# Editing a minibinder against an Rrf2 family transcriptional regulator

The target was an Rrf2 family transcriptional regulator: MNHLLNISEGCSLAFHGLALIAENAPKRLNVKSVAAELQASEAHLAKVFQRLNKAGIISSVRGPSGGFVLNGPADEVSFLNVYEALEGVIKLNRCPLGKAVCSFNKCIFQGKLTKITRDMYKALDEIKLSDFTAEKN

The starting design was a 75-residue helical minibinder: MSFEELVERIVKRRYRLAKKRGSPLSKRLFRNRAEGYIKAFEEALNENPSEEEAREARRAIEVIKELLKKLEEEE

Folding the sequences together gives this model.
Amino acid sequence: MNHLLNISEGCSLAFHGLALIAENAPKRLNVKSVAAELQASEAHLAKVFQRLNKAGIISSVRGPSGGFVLNGPADEVSFLNVYEALEGVIKLNRCPLGKAVCSFNKCIFQGKLTKITRDMYKALDEIKLSDFTAEKN
Amino acid sequence: MSFEELVERIVKRRYRLAKKRGSPLSKRLFRNRAEGYIKAFEEALNENPSEEEAREARRAIEVIKELLKKLEEEE
Repeated sequence: MNHLLNISEGCSLAFHGLALIAENAPKRLNVKSVAAELQASEAHLAKVFQRLNKAGIISSVRGPSGGFVLNGPADEVSFLNVYEALEGVIKLNRCPLGKAVCSFNKCIFQGKLTKITRDMYKALDEIKLSDFTAEKN
Repeated sequence: MSFEELVERIVKRRYRLAKKRGSPLSKRLFRNRAEGYIKAFEEALNENPSEEEAREARRAIEVIKELLKKLEEEE
């Protein structure tokens, strides 16, 4: 069965993992517990969390009671920031299919794919990690 | 979205947030985005750009670097 929207597995893990971290803040969550909750590979999630840590979105504490927490106020981080940490910046002024050269005078998609890309950008930017904190529940 | 709108809305807006909030996280998120767009424009310069495309990319890089400098000076 195919899905119309195809977000990478890594980016999906980042979104869901961060929602869990935000919901449980200030408790530290380790990779094992998050992977169990998400029914995901610990190895894959560890790599995703390393990328989020490098981007400054989460911080780690070592040791038996260690884990991950948000690295600052949850209302400052959007899902767009998370996407950018995993996939890089979105090129909104380019063809969404990445074509350098197009043989048509007008876009055969009538600008509709560009609109969808911009709507996705806005949707990701509007979802903040503070939407998942206990204060919001 | 035009070149000017991209820089204004995507990068300058994040800069203004980082300046207003002043938190280490907001500054880090601005830095991440700013560096991401500089890299994207540098890659565009290496892909046989038109003269207009090259001018726009270099201008974008200059604007973004100036914002990075301003934010560092406020620390």

Every structure and binding verdict here came from computation, not experiment.

The binder lay against the target with its first two helices. On helix 1, Ile10 touched target Leu92 and Tyr121, Arg13 paired with target Asp125, and Arg21 with target Asp75 and Glu76. The connecting loop also met Glu76. On helix 2, Leu25 and Leu29 covered target Val77, while Arg33 paired with target Glu84.

Below, edits always concern the binder. Among residues named in three letters, those numbered up to 53 are the binder's and higher ones the target's, unless stated otherwise.

## 1. I10R, R16E, S23T, R33T

Ile10 lay against target Leu92 and Tyr121, Ser23 hydrogen-bonded to Glu76, Arg33 paired with Glu84, and Arg16 had no lasting partner. Predicted affinity rose, and this mutant became the parent sequence. Arg10 formed salt bridges to Glu84 and Asp125 while resting on Leu80 and Tyr121. Thr23 kept its hydrogen bond and added packing against Pro73 and Glu76, and Thr33 hydrogen-bonded to Glu84. Arginine's long stem and charged tip plausibly suited that mixed patch, though no edit was isolated.

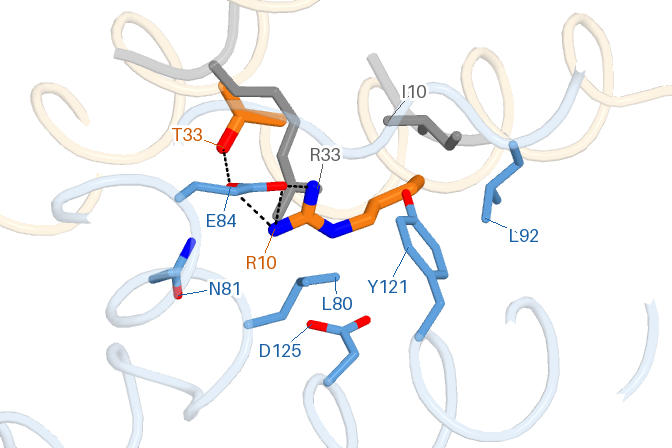
I10R and R33T near Leu80, Glu84, Tyr121 and Asp125, with old side chains gray, new ones orange and target residues blue. Dashes in these pictures mark polar contacts in a single prediction; a bond that most other predictions lack is treated as absent in the text.

## 2. S26H, R28Y, N32F

Ser26's backbone bonded to target Glu76, while Arg28 and Asn32 bonded to the backbones of Lys54 and Ala55, respectively. Predicted binding was much weaker. The new rings leaned on Pro73, Ala55 and Glu84, probably a poor exchange for those hydrogen bonds.

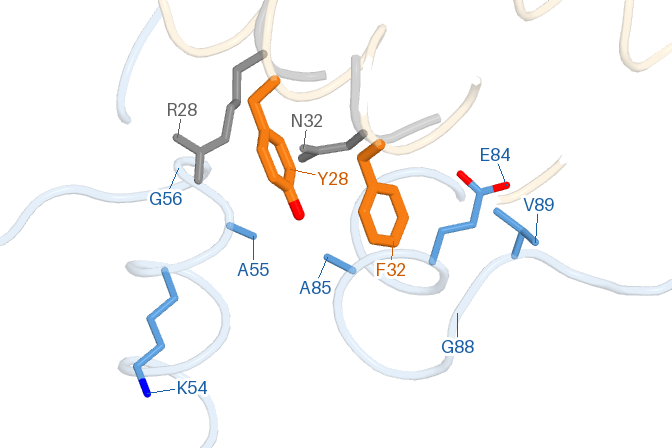
R28Y and N32F near target Lys54, Ala55 and Glu84.

## 3. E4S, R13F, R14E, L25R

Glu4 grazed target Asn93, Arg13 paired with Asp125, Arg14 bonded to Glu76 and Asn81, and Leu25 covered Val77. The calculation strongly disfavored this mutant. Arg25 gained a salt bridge to Glu76 but left Val77, and Phe13 lost Asp125. Stripping positive charge from helix 1 likely hurt on this acidic surface.

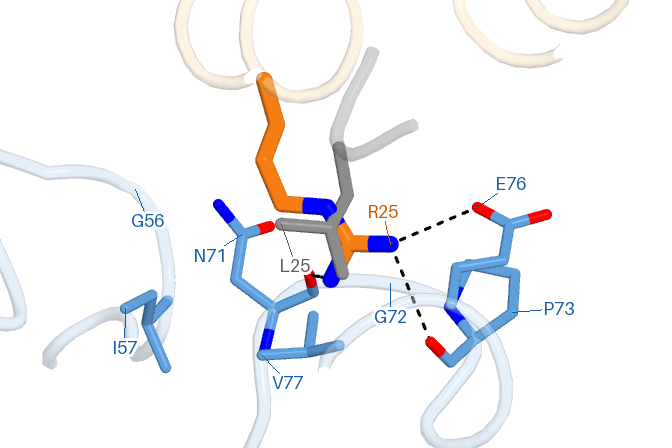
L25R beside target Asn71, Glu76 and Val77.

## 4. L6R, R14A, R21L, A40D

Leu6 touched target Leu92 and Tyr121, both arginines engaged Glu76, and Ala40 brushed Val89 and Lys91. Predicted affinity fell sharply. No reliable placement emerged, so blaming the missing arginines remains conjecture.

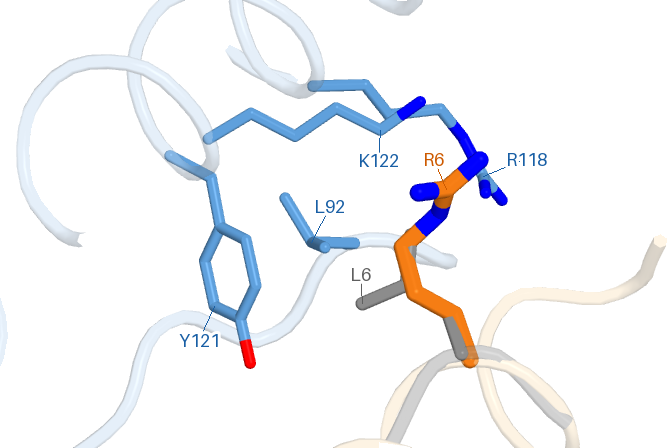
L6R overlaid on the earlier pose, near target Leu92 and Tyr121.

## 5. S2N, R21F, A44S

Arg21 bridged target Asp75 and Glu76, whereas Ser2 and Ala44 only skimmed Arg118 and Arg94. This mutant was predicted to bind far worse. Phe21 still lay against both acids but could not complement their charge, the likeliest cause.

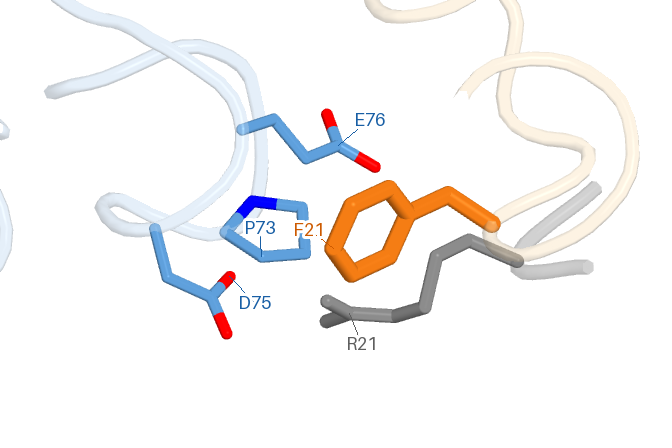
R21F beside target Pro73, Asp75 and Glu76.

## 6. L6A, L17H, R28Q

Leu6 met target Leu92 and Tyr121, Leu17 met Glu76, and Arg28 ran along Lys54 to Gly56. Predicted binding was weaker. All three replacements made little contact, and Arg10 lost its salt bridges, suggesting that the surrounding packing helped position it.

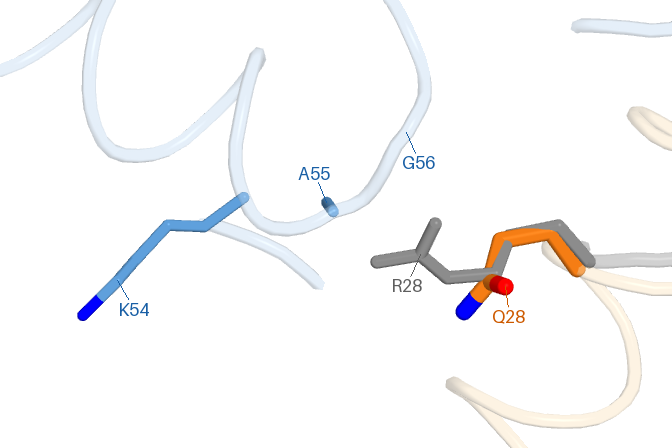
R28Q near target Lys54, Ala55 and Gly56.

## 7. F3W, S26D, L29Y

Phe3 rested along target Lys91 to Asn93, Ser26 bonded to Glu76, and Leu29 nestled among Ile57, Val77 and Asn81. A large fall in predicted affinity followed. Trp3 reached Tyr121, but Tyr29 kept only Asn81, and Asp26 disengaged, perhaps repelled by Glu76.

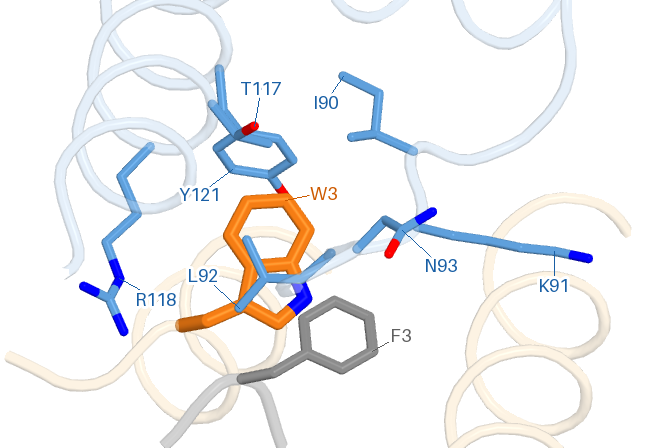
F3W among target Ile90, Leu92, Arg118 and Tyr121.

## 8. M1Q, S26A, A40E

Met1 grazed target Arg118, Ser26's backbone bonded to Glu76, and Ala40 scarcely reached Val89 and Lys91. The calculation favored this mutant, which became the parent sequence. Gln1's backbone bonded to Arg118, and Ala26 kept its bond while packing against Glu76. Glu40 lay along Lys91 and bonded to Leu92's backbone. Its extra reach may have helped, but the credit cannot be divided.

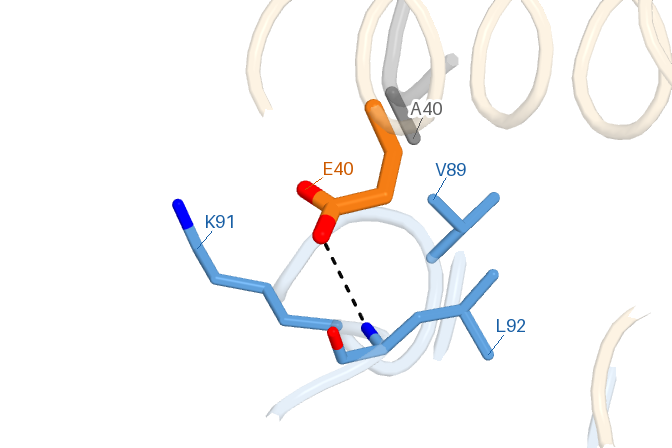
A40E beside target Val89, Lys91 and Leu92.

## 9. F3T, E4D, E43Y

Phe3 and Glu4 leaned on target Leu92, and Glu43 brushed Lys91. Predicted binding was far weaker. Thr3 bonded to Arg94's backbone in a shifted pose, while Leu6 left Tyr121 and Lys122. The shorter side chains may have let helix 1 slip.

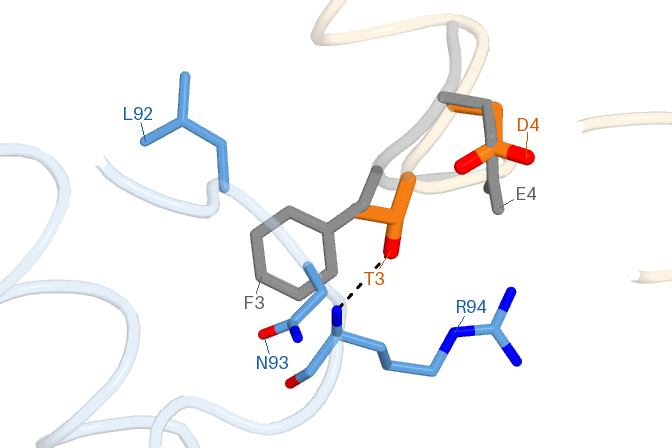
F3T and E4D near target Leu92 and Arg94, with the old binder overlaid on the new pose.

## 10. L6I, L29R, N32H, F41I

Leu6 touched target Tyr121 and Lys122, Leu29 sat against Ile57 and Val77, Asn32 skimmed Glu84 and Ala85, and Phe41 covered Leu92. This mutant was heavily disfavored by the calculation. Its pose was too uncertain to interpret, though a charge at the largely nonpolar Leu29 site is a reasonable suspect.

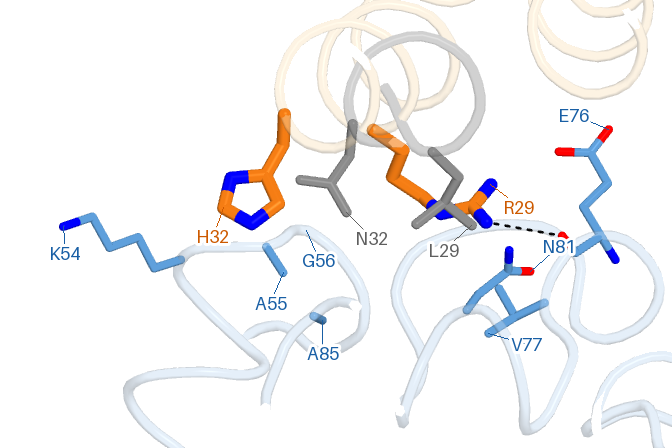
L29R and N32H near target Ala55, Val77 and Asn81.

## 11. R10Y, A26E, F41L, E53A

Arg10 bridged target Glu84 and Asp125, Ala26 met Glu76, Phe41 met Leu92, and Glu53 grazed Arg94. Predicted affinity fell steeply. The binder could not be placed with confidence; removing Arg10's charge and putting an acid beside Glu76 may both have contributed.

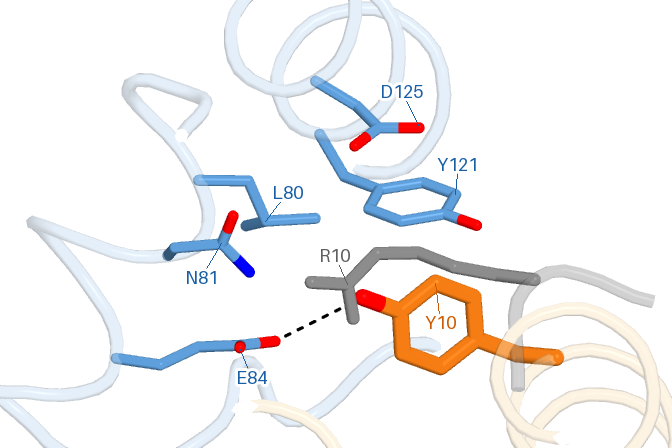
R10Y near target Glu84, Tyr121 and Asp125.

## 12. R14Q, R21H, T33S, N48G

Arg14 bonded to target Glu76 and Asn81, Arg21 paired with Asp75 and Glu76, Thr33 bonded to Glu84, and Asn48 lacked a stable partner. Predicted affinity was essentially unchanged, and the parent sequence stayed. Gln14 only brushed Asn81, but His21 hydrogen-bonded to Glu76 and Ser33 to Glu84. Polar contact at position 21 apparently could substitute for salt bridges, an option phenylalanine had lacked.

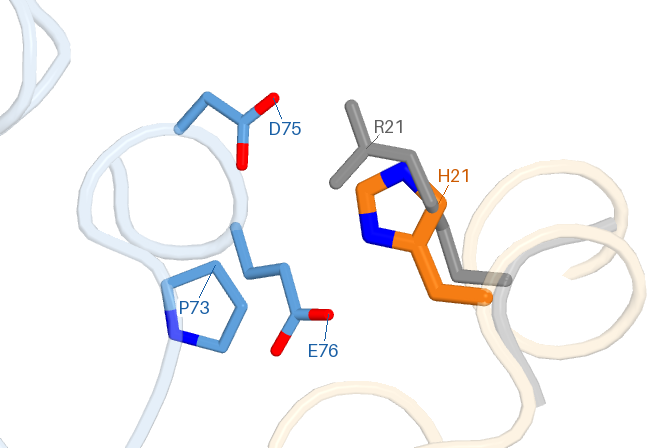
R21H beside target Asp75 and Glu76.

## 13. L17M, L25Q, A57L

Leu17 touched target Glu76, Leu25 covered Gly72 and Val77, and binder Ala57 made no persistent contact. The mutant was predicted to bind worse. Met17 retained Glu76, while Gln25 bonded to Gly72, Pro73 and Glu76 but left Val77. The new hydrogen bonds seemingly did not repay the lost nonpolar packing.

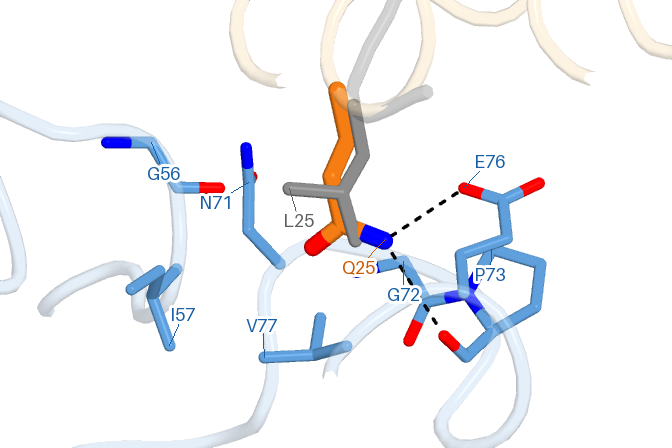
L25Q among target Gly72, Pro73, Glu76 and Val77.

## 14. L6F, A26G, L29F, E53P

Leu6 met target Tyr121 and Lys122, Ala26 met Glu76, Leu29 covered Ile57 and Val77, and Glu53 skimmed Arg94. Predicted binding weakened greatly. Phe6 kept only Lys122, Phe29 touched only Asn81, and Gly26 lost Glu76. Bulky rings may have spoiled the fit, and glycine and proline can destabilize helices.

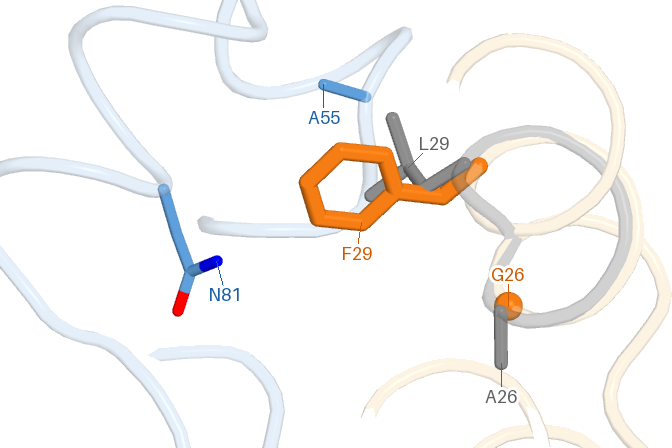
L29F and A26G near target Ala55 and Asn81, with the old binder overlaid on the new pose.

## 15. T23S, L25M, L29F, T33N

The threonines bonded to target Glu76 and Glu84, and both leucines touched Val77. Predicted affinity fell a long way. The replacements preserved most contacts, although Ala26 lost its hold on Glu76. The contacts do not readily explain so large a drop.

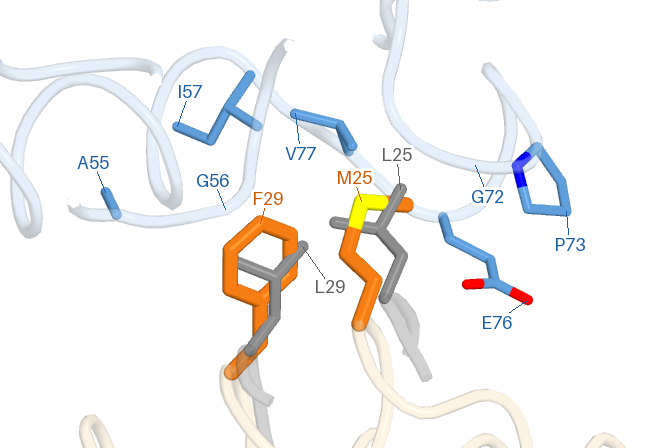
L25M and L29F near target Ile57, Glu76 and Val77.

## 16. R10E, R14M, T33S, E53L

Arg10 paired with target Glu84 and Asp125, Arg14 bonded to Glu76 and Asn81, Thr33 bonded to Glu84, and Glu53 brushed Arg94. This mutant was predicted to bind much worse. Glu10 held only Tyr121, and Met14 made no hydrogen bonds. Charge reversal between two target acids was probably costly.

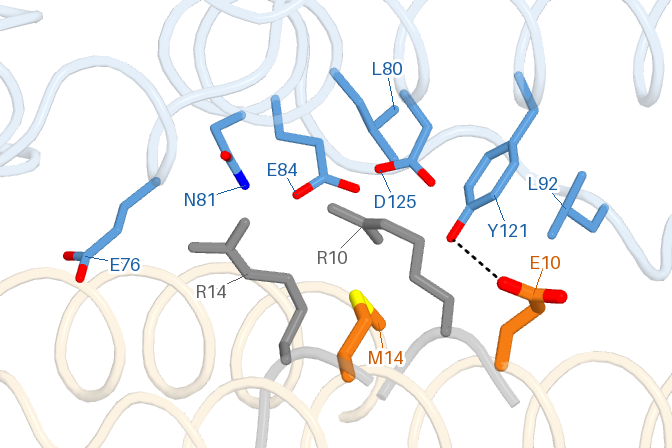
R10E and R14M near target Glu84, Tyr121 and Asp125.

## 17. Q1D, R10Y, R14H, E53F

Gln1's backbone bonded to target Arg118, Arg10 bridged Glu84 and Asp125, Arg14 engaged Glu76 and Asn81, and Glu53 grazed Arg94. The calculation strongly disfavored the combination. Tyr10 packed against Leu80 and bonded to Asn81 and Glu84, His14 kept Asn81, and Phe53 reached Leu92. These neutral contacts apparently could not replace Arg10's salt bridges.

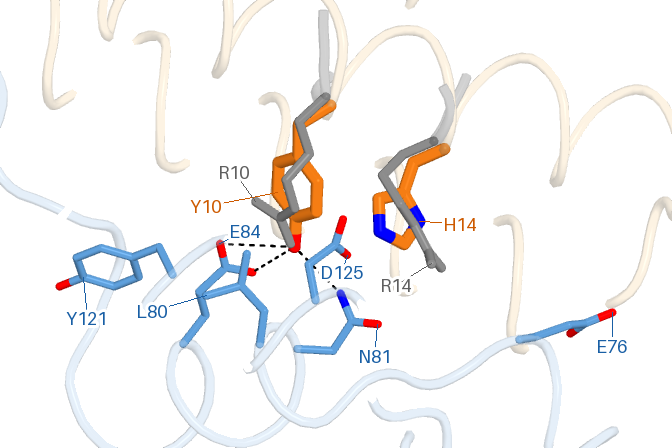
R10Y and R14H near target Asn81, Glu84 and Asp125.

## 18. F3L, L25Q, S50P

Phe3 rested on target Leu92, Leu25 covered Gly72 and Val77, and Ser50 had no regular partner. Predicted binding was much weaker. Leu3 retained Leu92, but Gln25 moved to Gly56 and Asn71, and Arg13 lost Asp125. Uncovering Val77 may again have mattered, though the proline's effect cannot be separated.

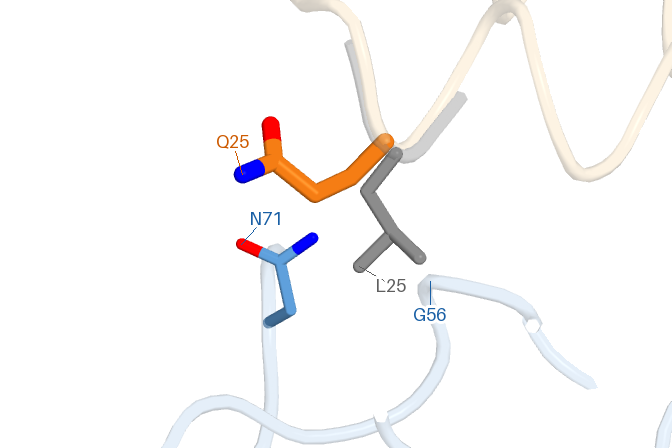
L25Q near target Gly56 and Asn71, with the old binder overlaid on the new pose.

## The final design and what this target wants

Mutant 8 was the best overall, carrying M1Q, I10R, R16E, S23T, S26A, R33T and A40E. It was predicted to bind far better than the start, with a confidently modelled interface.

Its sequence: QSFEELVERRVKRRYELAKKRGTPLAKRLFRNTAEGYIKEFEEALNENPSEEEAREARRAIEVIKELLKKLEEEE

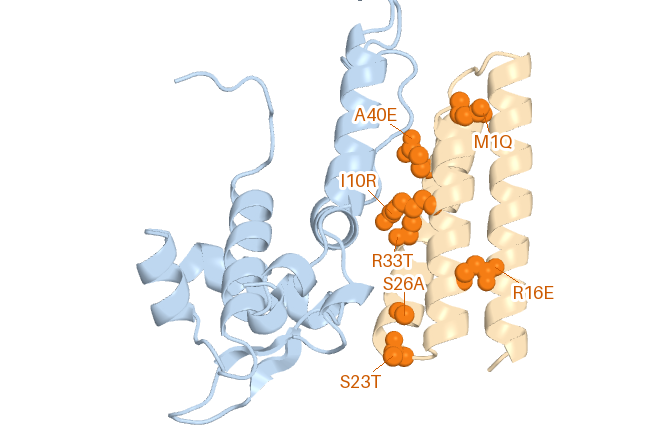
The final complex, with the target pale blue, the binder pale orange and side chains differing from the start as orange spheres.

Since edits came in groups, preferences at single positions are inferences. The predictions favor positive charge on helix 1 facing the target's acids, especially Arg10 between Glu84 and Asp125, supported by Arg13. Around target Glu76, they favor a hydrogen-bond donor at binder position 21, threonine at 23 and a small alanine at 26. Arg14 and Arg21 were replaceable in one mutant that kept both positions polar.

On helix 2, the predictions favor leucines at 25 and 29 over target Val77, Arg28 along the backbone near Ala55, and a small hydroxyl side chain at 33 facing Glu84. Binder Phe3, Glu40 and Phe41 complete the interface around target Leu92, with Leu6 against Tyr121.

They disfavor acids at binder positions 10 and 26, aromatic replacements for the interface arginines, polar residues at 25, and rings or charge at 29. New contacts seldom made up for a lost salt bridge at position 10 or lost leucine packing.